Matching a Minibinder to a Polar Site on a Barstar Family Protein

A surface rich in charged and polar side chains is already well served by water, so a binder must replace the hydrogen bonds it displaces while accommodating charges of both signs. The site considered here, on a Barstar family protein, poses this problem with a mixture of aspartates, arginines and asparagines and comparatively few hydrophobic groups. The candidate is a 93-residue minibinder. All structures and outcomes described are computed predictions, and none comes from a laboratory measurement.

The target sequence is: MATEYILDGTRITSLETFYDEISRVVIPGHQWGRNLDALNDILRGGFGTPDEGFTIRWTHSAASKEKLSYSETARQLEARLERCHPSNRENVLQKLADARAHVGPTVFDWLDEIISDHGPNGIQRVSNVRLLLE

The starting binder sequence is: SEQEEEKKELKKEVKENYDPKELLEALKKTFNDPDYKVERNDAIQIIFLILKKEGVEKEVIKRILAQFQIEMKGKNKVTEKQIIEAIEKIILN

A model of the two together, with the target as the first chain:
């Protein structure tokens, strides 16, 4: 039976609390960059998770999805706009406008896509990570 | 290994369907200050936009970026020199 890490979706109300739960549940005792690219690094392994792969069981994921929706997405894109490379500014502004209009992907969708890319249908499937949304 | 086989297949596909030197030159027009540090997230988005503008298929871009992420594992910021060298390694050398 593969190792399972249970993320309690009722504890996840922002991208930052998602990072807190990754720190507490998946990689206890490890420091990490607390950003989406560093999440990819974790999913590839080397932070104490099993080399053969693992499962993330995201319970109450509908509650997380509601909290990680367009308002949180706009908040994250606003923060990115303050620090982004000038060549990305126009693209970030468009994504922010979309989030404010409640169209396009949300923070929940970003996380789902990143984790699923390491699963059986993803480009990075060698990582052998499963995501279960419950 | 499966990762080494993917590197070889990707490089072959890029060389067969695109001009990797031309793609690198397009990237160098934007990444032209070798010591300037870029957050990895920004680098990934800029590479995607440039390669898409050059006509690279979305799935091929995603494969290039997956290799770029492996090359940049653990780095929050990267220099523009590092970006160019990594992409050159992935698609040309």
């Amino acid at each position: 039976m593969a190792t399972e890490y249970i993320l309690d979706g009722t504890r996840i109300t922002s991208l930052e609390t998602f990072y807190d739960e990754i720190s507490r549940v998946v990689i206890p005792g490890h420091q990490w960059g607390r950003n989406l690219d560093a999440l990819n690094d974790i999913l590839r392994g080397g932070f104490g998770t099993p080399d053969e792969g693992f499962t993330i069981r995201w319970t109450h994921s509908a509650a997380s999805k509601e909290k990680l929706s367009y308002s949180e997405t706009a908040r994250q894109l606003e923060a990115r706009l303050e620090r982004c490379h000038p060549s990305n500014r126009e693209n970030v502004l468009q994504k922010l406008a979309d989030a404010r209009a409640h169209v396009g992907p949300t923070v929940f969708d970003w996380l789902d896509e990143i984790i699923s890319d390491h699963g059986p249908n993803g480009i990075q499937r060698v990582s052998n990570v499963r995501l279960l949304l419950e | 290994s499966e990762q080494e086989e993917e590197k070889k297949e990707l490089k072959k596909e890029v060389k067969e369907n695109y001009d990797p030197k031309e793609l690198l030159e397009a990237l160098k027009k934007t990444f032209n200050d070798p010591d300037y540090k870029v957050e990895r997230n920004d680098a990934i988005q800029i590479i995607f936009l440039i390669l898409k503008k050059e006509g690279v298929e979305k799935e091929v871009i995603k494969r290039i970026l997956a290799q770029f992420q492996i090359e940049m594992k653990g780095k929050n910021k990267v220099t523009e020199k590092q970006i160019i060298e990594a992409i050159e390694k992935i698609i040309l050398n």

Each round applies mutations to the baseline, the best binder so far, and is judged against it. Target residues are always identified as such, and all others belong to the binder.

In the first round, with E39D+K73R in place, the binder is predicted to outbind the starting design. The loop residue K73 rests against target D41 and hydrogen-bonds to the backbone of target G45. Arginine, which has more hydrogen-bond donors, keeps both contacts and also bonds to the backbone of target D41. In the first strand, the shorter D39 only grazes target R83, where E39 forms a salt bridge. Elsewhere, Q45 gains a hydrogen bond to target N88. Neither mutation can be credited alone, and both are carried forward.

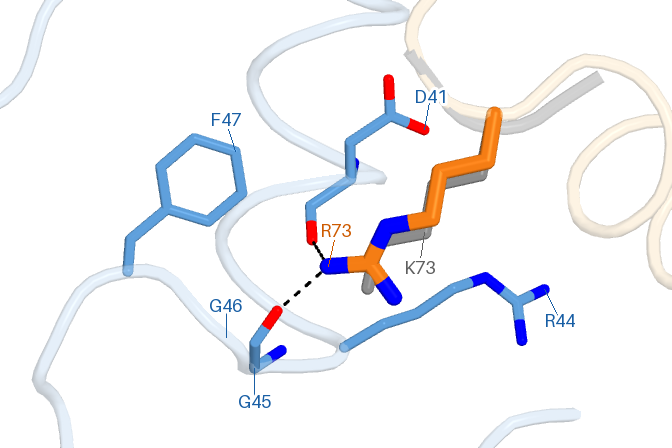
K73R is shown near target D41, R44 and G45, with the old side chain in gray, the new one in orange and target residues in blue. Each close-up shows one of several predicted models, with close polar atoms joined by dashes; the text goes by what most predictions agree on, which may be fewer bonds.

With K62R+I70V, the second round's binder is expected to hold the target less firmly. Both positions lie in helix 4. R62 preserves the lysine's contact with target I123 and adds a salt bridge to target D117, while the smaller V70 still meets target R44. However, a hydrogen bond from Q45 to target N91 disappears. An added salt bridge evidently does not guarantee a better interface, and the pair is discarded.

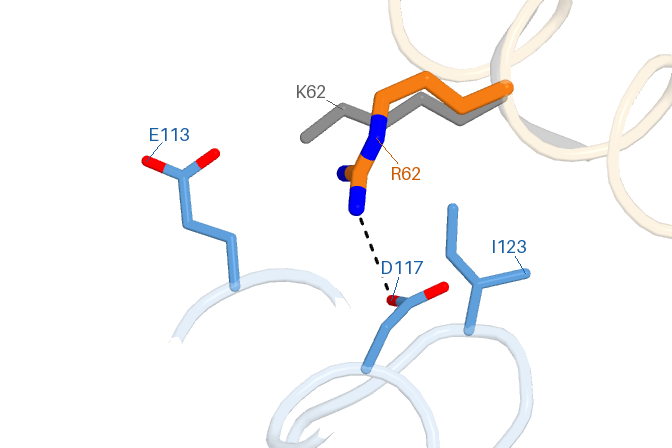
K62R is shown with target E113, D117 and I123.

As a result of Y36N+K62I in round three, much of the predicted affinity is lost. In the baseline, the loop residue Y36 lies against target H85, and K62 against target I123. The mutations remove an aromatic ring and a positive charge, but the variant cannot be placed reliably on the target, so the damage cannot be traced to either. The baseline stands.

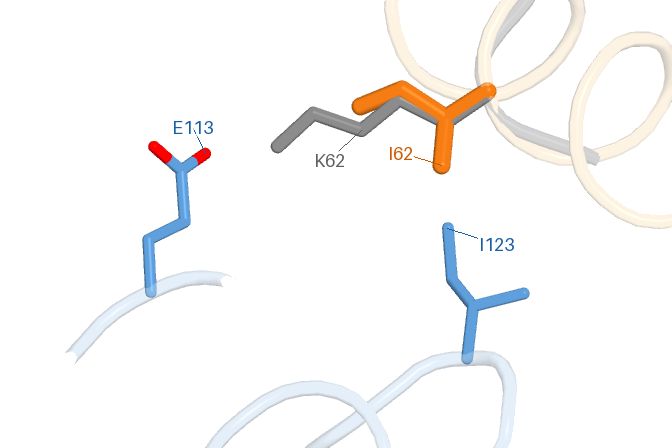
K62I is shown near target E113 and I123, with the variant laid onto the earlier design's pose.

In round four, the R73H mutation sharply decreases the binder's computed affinity. Histidine still touches target D41 but makes neither of the arginine's hydrogen bonds to the backbone of target D41 and G45. Farther away, Y36 and E80 lose hold of target H85, and Q45 of target N91, although K62 gains a salt bridge to target E113. The cost may reflect this wider loosening more than the local change, and R73 stays.

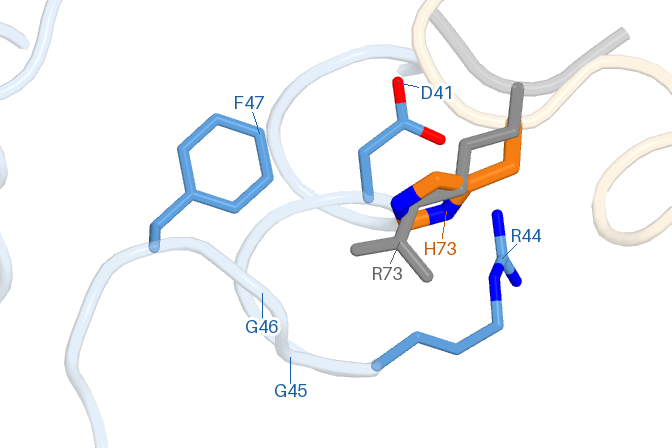
R73H is shown with target D41, R44, G45 and F47.

With R73Y in place in round five, the binder is predicted to fall far short of the baseline. A rigid, neutral phenol replaces the flexible cation that reaches target D41 and G45. No dependable binding arrangement emerges, which leaves no new contacts to explain the result. The mutation is rejected.

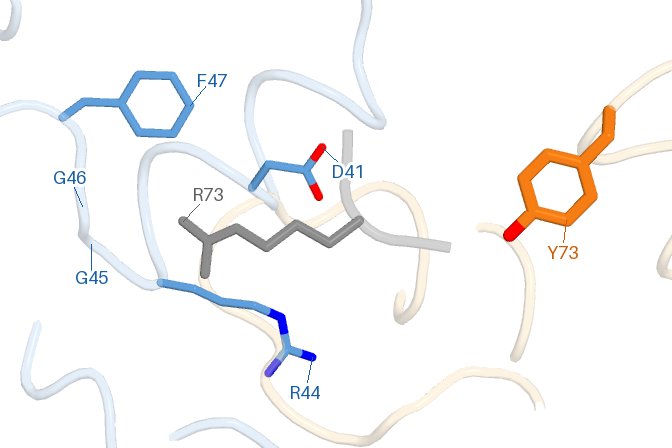
R73Y is shown near target D41, R44, G45 and F47, superimposed on the earlier design's pose.

Round six introduces N41V+D42N, and the modelled binder holds the target far less firmly. In helix 3 of the baseline, N41 bonds to target D37 through its backbone and also hydrogen-bonds to target R80. D42 nestles against target C84 and H85, bonding to the latter's backbone and to target N88. Valine has no polar side-chain group and asparagine lacks the aspartate's charge, so either could explain why the variant finds no well-defined position. Neither is kept.

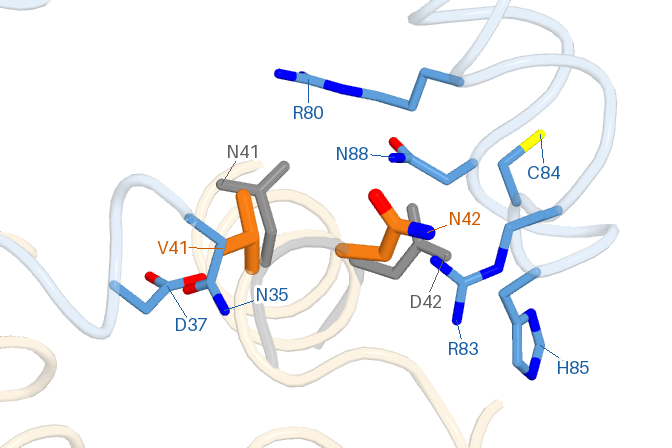
N41V+D42N is overlaid on the earlier design's pose, among target D37, R80, C84, H85 and N88.

As a result of N76D in round seven, predicted affinity is gained. This loop position hydrogen-bonds to target N35 both before and after. A carboxylate is generally a stronger acceptor than an amide, so the same bond may become more favorable with little change in shape. The gain comes even though R73 now sits near the similarly charged target R44. D76 joins the baseline.

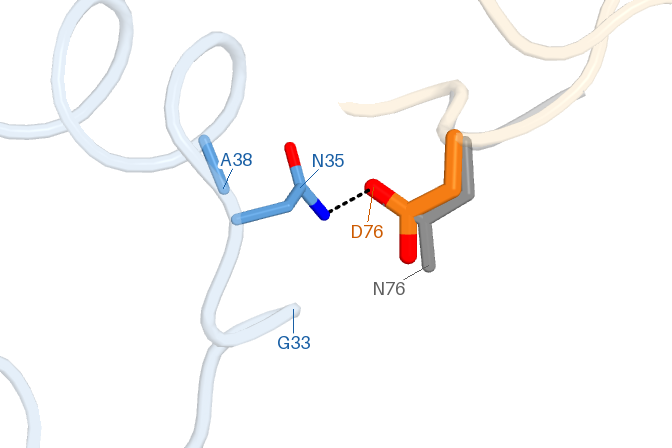
N76D is shown with target G33, N35 and A38.

In round eight, the I44A mutation greatly decreases the expected affinity. I44, in helix 3, only brushes target D37, and alanine makes no persistent target contact. Other side chains shift: R40 moves near the like charge of target R44, R73 leaves it, and K62 pairs with target E113. So faint a direct contact hardly explains the loss, which suggests that the isoleucine's bulk supports the binder's own structure. I44 is retained.

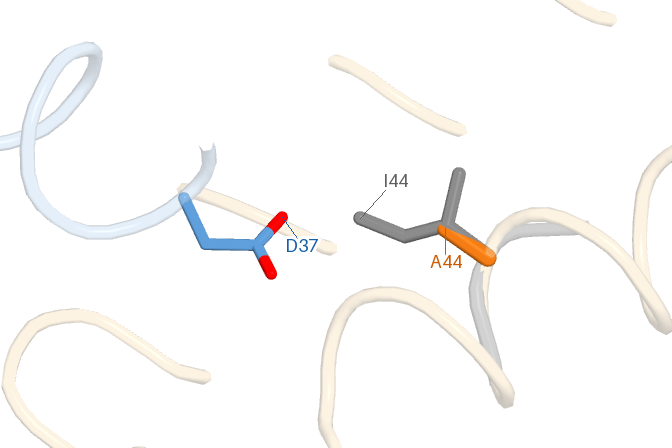
I44A is shown beside target D37.

With N41H+Q45E in place in round nine, the binder is predicted to outbind the baseline. H41 retains the asparagine's backbone bond to target D37 and its hydrogen bond to target R80, and now also presses against that arginine. One helical turn along, E45 keeps the glutamine's hydrogen bonds to target N88 and N91, loses some packing on the former and adds a salt bridge to target K95. Both plausibly help by adding an interaction while preserving existing hydrogen bonds, and they pass into the baseline together.

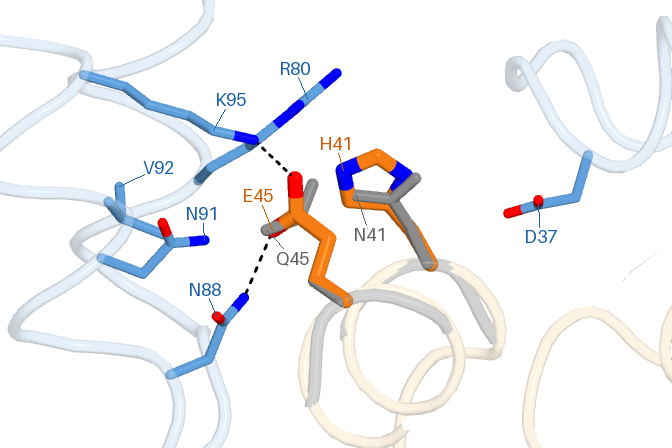
N41H+Q45E is shown with target D37, R80, N88, N91 and K95.

With E59V+I70E in round ten, the modelled binder holds the target about as firmly. Position 59 skims target I123 as either glutamate or valine. E70 might be expected to pair with target R44, yet it makes less contact than the isoleucine does. Meanwhile, K62 gains a salt bridge to target E113, and K77 is no longer near the like charge of target R83. These changes may offset one another, and the baseline is unchanged.

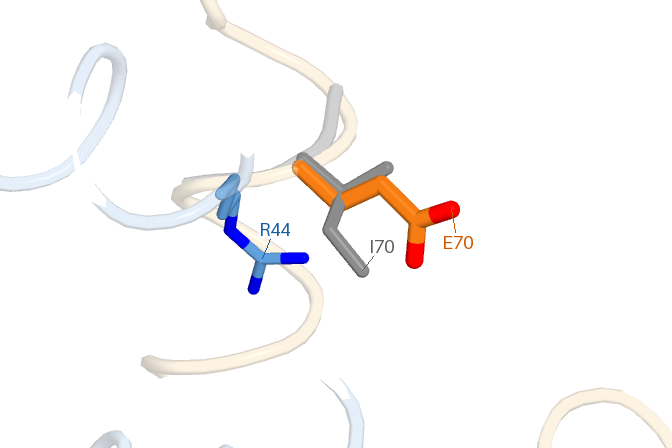
I70E is shown beside target R44.

As a result of Y36H+D39Y in round eleven, computed affinity is neither appreciably gained nor lost. H36 retains little of the tyrosine's contact with target H85. D39, which in the current baseline forms a salt bridge with target R83, gives way to a ring lying against that arginine, and E45 loses its bond to target N91. Packing may therefore substitute for charge pairing at position 39, but the pair is not adopted.

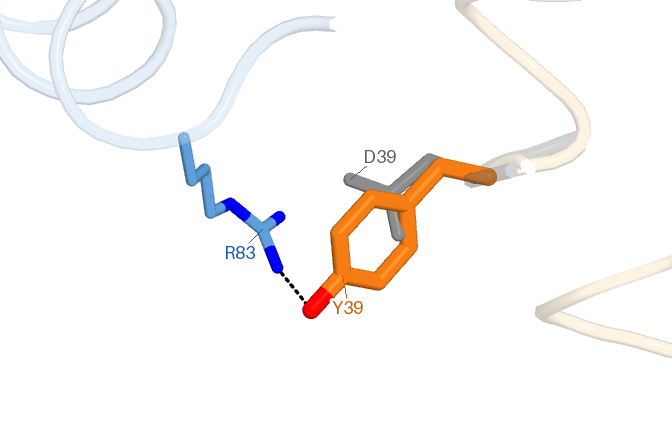
D39Y is shown beside target R83.

In round twelve, D39F+D42N severely decreases the predicted affinity. The mutations remove the carboxylates that engage target R83 and target H85 and N88, respectively, and the variant has no trustworthy placement. D42N is shared with the similar collapse in round six, which makes it the likelier cause, although neither round isolates it. Both aspartates stay.

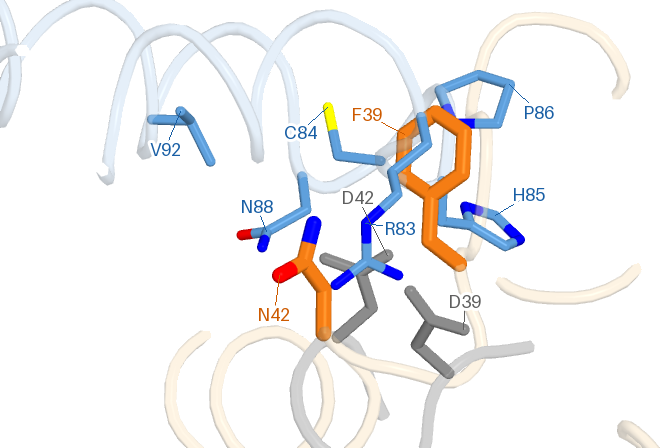
D39F+D42N is laid onto the earlier design's pose, near target R83, C84, H85 and N88.

With D39E+R73K in place in round thirteen, the binder is expected to roughly match the baseline. E39 scarcely reaches target R83, giving up the salt bridge. K73 still touches target D41 and bonds to the backbone of target G45, but lacks the arginine's additional backbone bond. This reverses the first round at no clear cost, suggesting that the pair's value depends on the surrounding sequence. The baseline keeps D39 and R73.

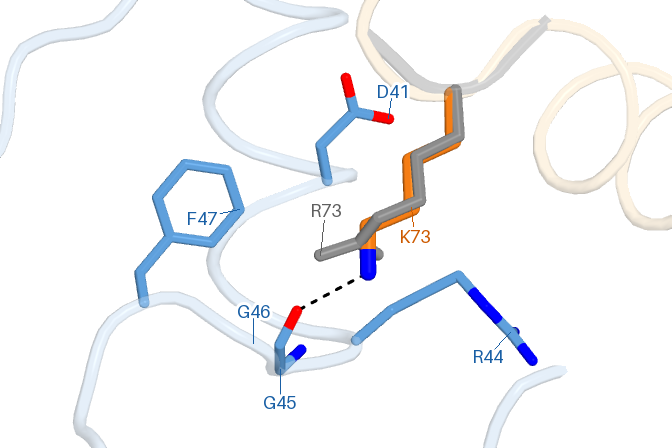
R73K is shown with target D41, R44, G45 and F47.

Round fourteen brings H41Q+R73Q, and the computed hold on the target is about as firm. Q41 preserves the backbone bond to target D37 and the packing against target R80, though not the hydrogen bond to it, and D42 forms a salt bridge with that arginine. Q73 gives up the bonds to the target backbone but replaces a like-charge encounter with target R44 by a hydrogen bond. A66 parts from target Q124. The exchanges seem to balance, and neither mutation is taken up.

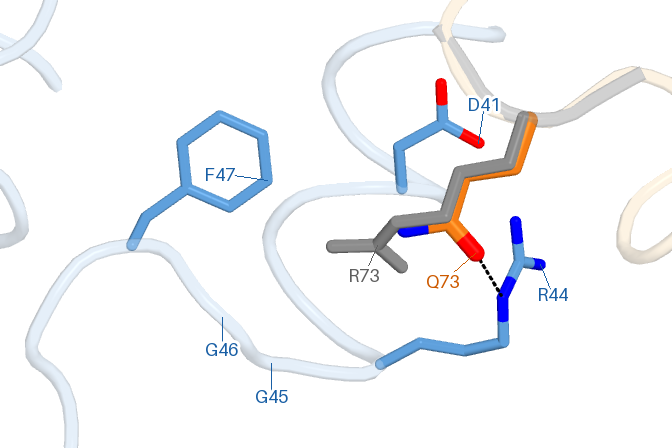
R73Q is shown with target D41, R44, G45 and F47.

As a result of V38L+D76T in round fifteen, predicted affinity is essentially unchanged. Leucine, in the first strand, lies against target H85 as valine does. T76 keeps only a glancing contact with target N35, and E45 loses its bond to target N91. Given the earlier benefit of D76, the contacts do not explain this tolerance, although leucine may compensate. The baseline remains.

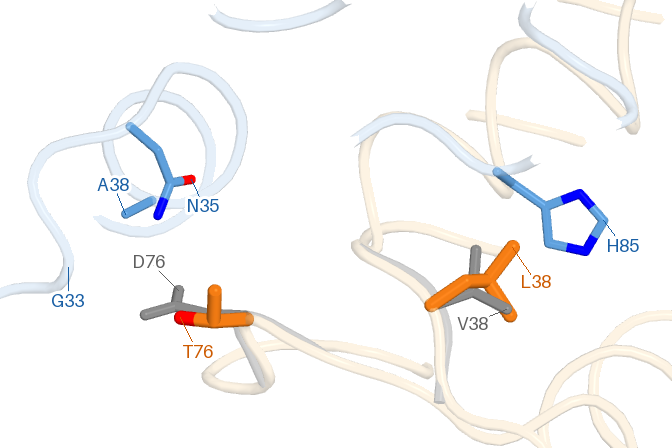
V38L+D76T is shown with target G33, N35, A38 and H85.

In round sixteen, the R73F mutation does not noticeably alter the modelled affinity. Phenylalanine forgoes the arginine's hydrogen bonds but settles against target D41 and F47 and places no charge beside target R44. D42 again pairs with target R80. Rings are therefore not excluded here. The poor results for histidine and tyrosine could reflect their polar groups or the earlier baseline on which they are tested. R73 is kept.

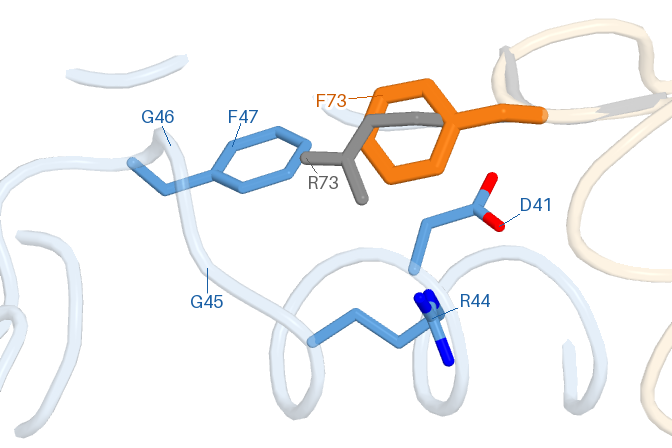
R73F is shown with target D41, R44, G45 and F47.

With D42L in place in round seventeen, the binder is predicted to underperform the baseline by a wide margin. Leucine's side chain cannot reproduce the aspartate's hydrogen bonds to target H85 and N88. The binder adopts a different pose, in which L42 meets target E78 and L96. Together with both D42N variants, this implies that the carboxylate helps fix the binder's orientation. The mutation is discarded.

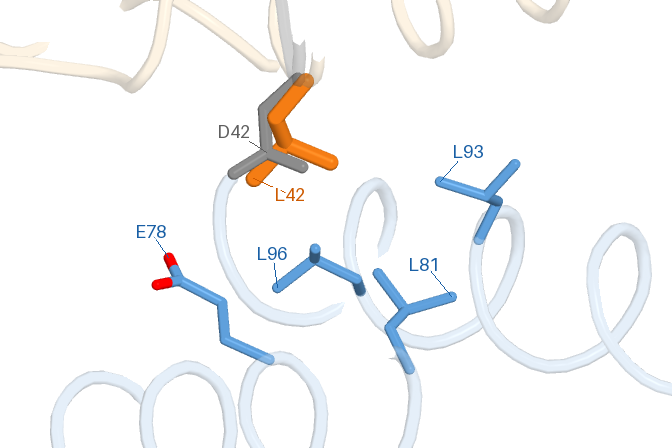
D42L is shown near target E78, L81, L93 and L96, with the old binder laid onto the new pose.

With E45Q+K62M in round eighteen, the binder is expected to hold the target much less firmly. Q45 touches target N88 without the glutamate's hydrogen bonds to target N88 and N91, and the salt bridge to target K95 becomes a hydrogen bond. M62 maintains contact with target I123 but carries no charge, and D39 loses its salt bridge to target R83. The weakened polar network is a plausible cause, yet every variant replacing K62 also fares worse, so blame cannot be assigned. Neither mutation is kept.

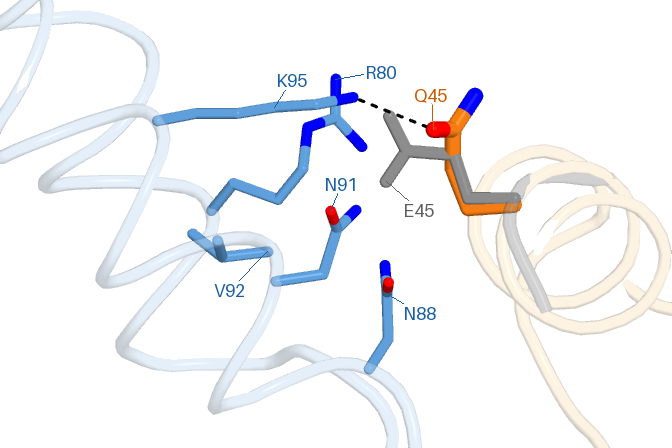
E45Q is shown with target R80, N88, N91, V92 and K95.

As a result of E59Y+E80N in round nineteen, there is no clear gain or loss of predicted affinity. Y59 makes fuller contact with target I123 than glutamate does, while N80, in helix 5, loses the hydrogen bond to target H85. Salt bridges appear between E2 and target R125 and between K62 and target E113. The gains may simply cancel the loss, and the baseline stands.

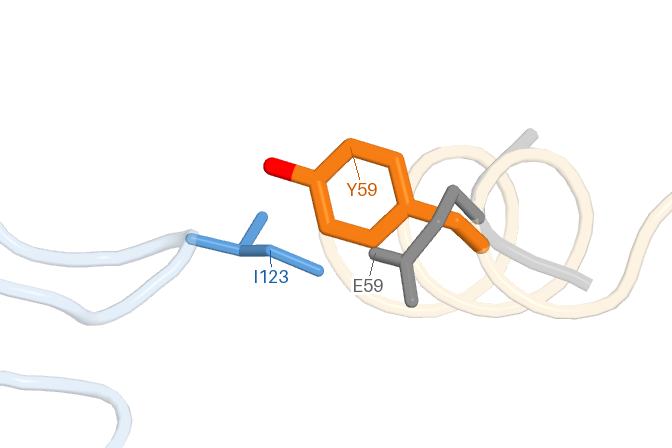
E59Y is shown beside target I123.

The best design overall is the one from round nine, which carries E39D+N41H+Q45E+K73R+N76D. It is predicted to bind far better than the starting design, and its interface is modelled with confidence.

Its sequence is: SEQEEEKKELKKEVKENYDPKELLEALKKTFNDPDYKVDRHDAIEIIFLILKKEGVEKEVIKRILAQFQIEMRGKDKVTEKQIIEAIEKIILN

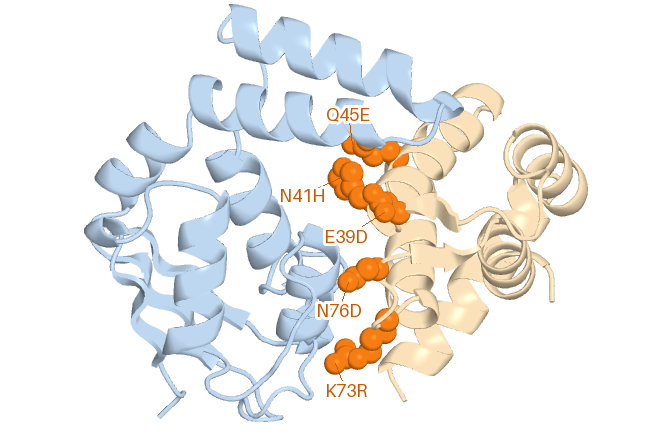
The whole final complex is shown with the target in pale blue, the binder in pale orange and the side chains that differ from the start as orange spheres.

The predictions favor a binder that presents carboxylates to the target's hydrogen-bond donors. Helix 3 carries the center of the interface, with aspartate at position 42 facing target H85 and N88. Histidine at 41 and glutamate at 45, favored as a pair, extend the network to target R80 and K95. In the loop, aspartate at 76 is preferred to asparagine opposite target N35. R40 pairs with target D41, and I46 and L49 cover target H85, S87, N88 and N91, although these binder positions are untested.

Position 39 accepts either acid or tyrosine in the combinations tried. Position 73 suits arginine and, on the improved baseline, also tolerates phenylalanine alone and lysine or glutamine within paired mutations. The predictions argue against histidine or tyrosine there, at least on the earlier baseline, and suggest caution in replacing lysine at 62. Above all, they disfavor removing the carboxylate at 42 or trimming isoleucine at 44 to alanine, however little of the target that residue touches.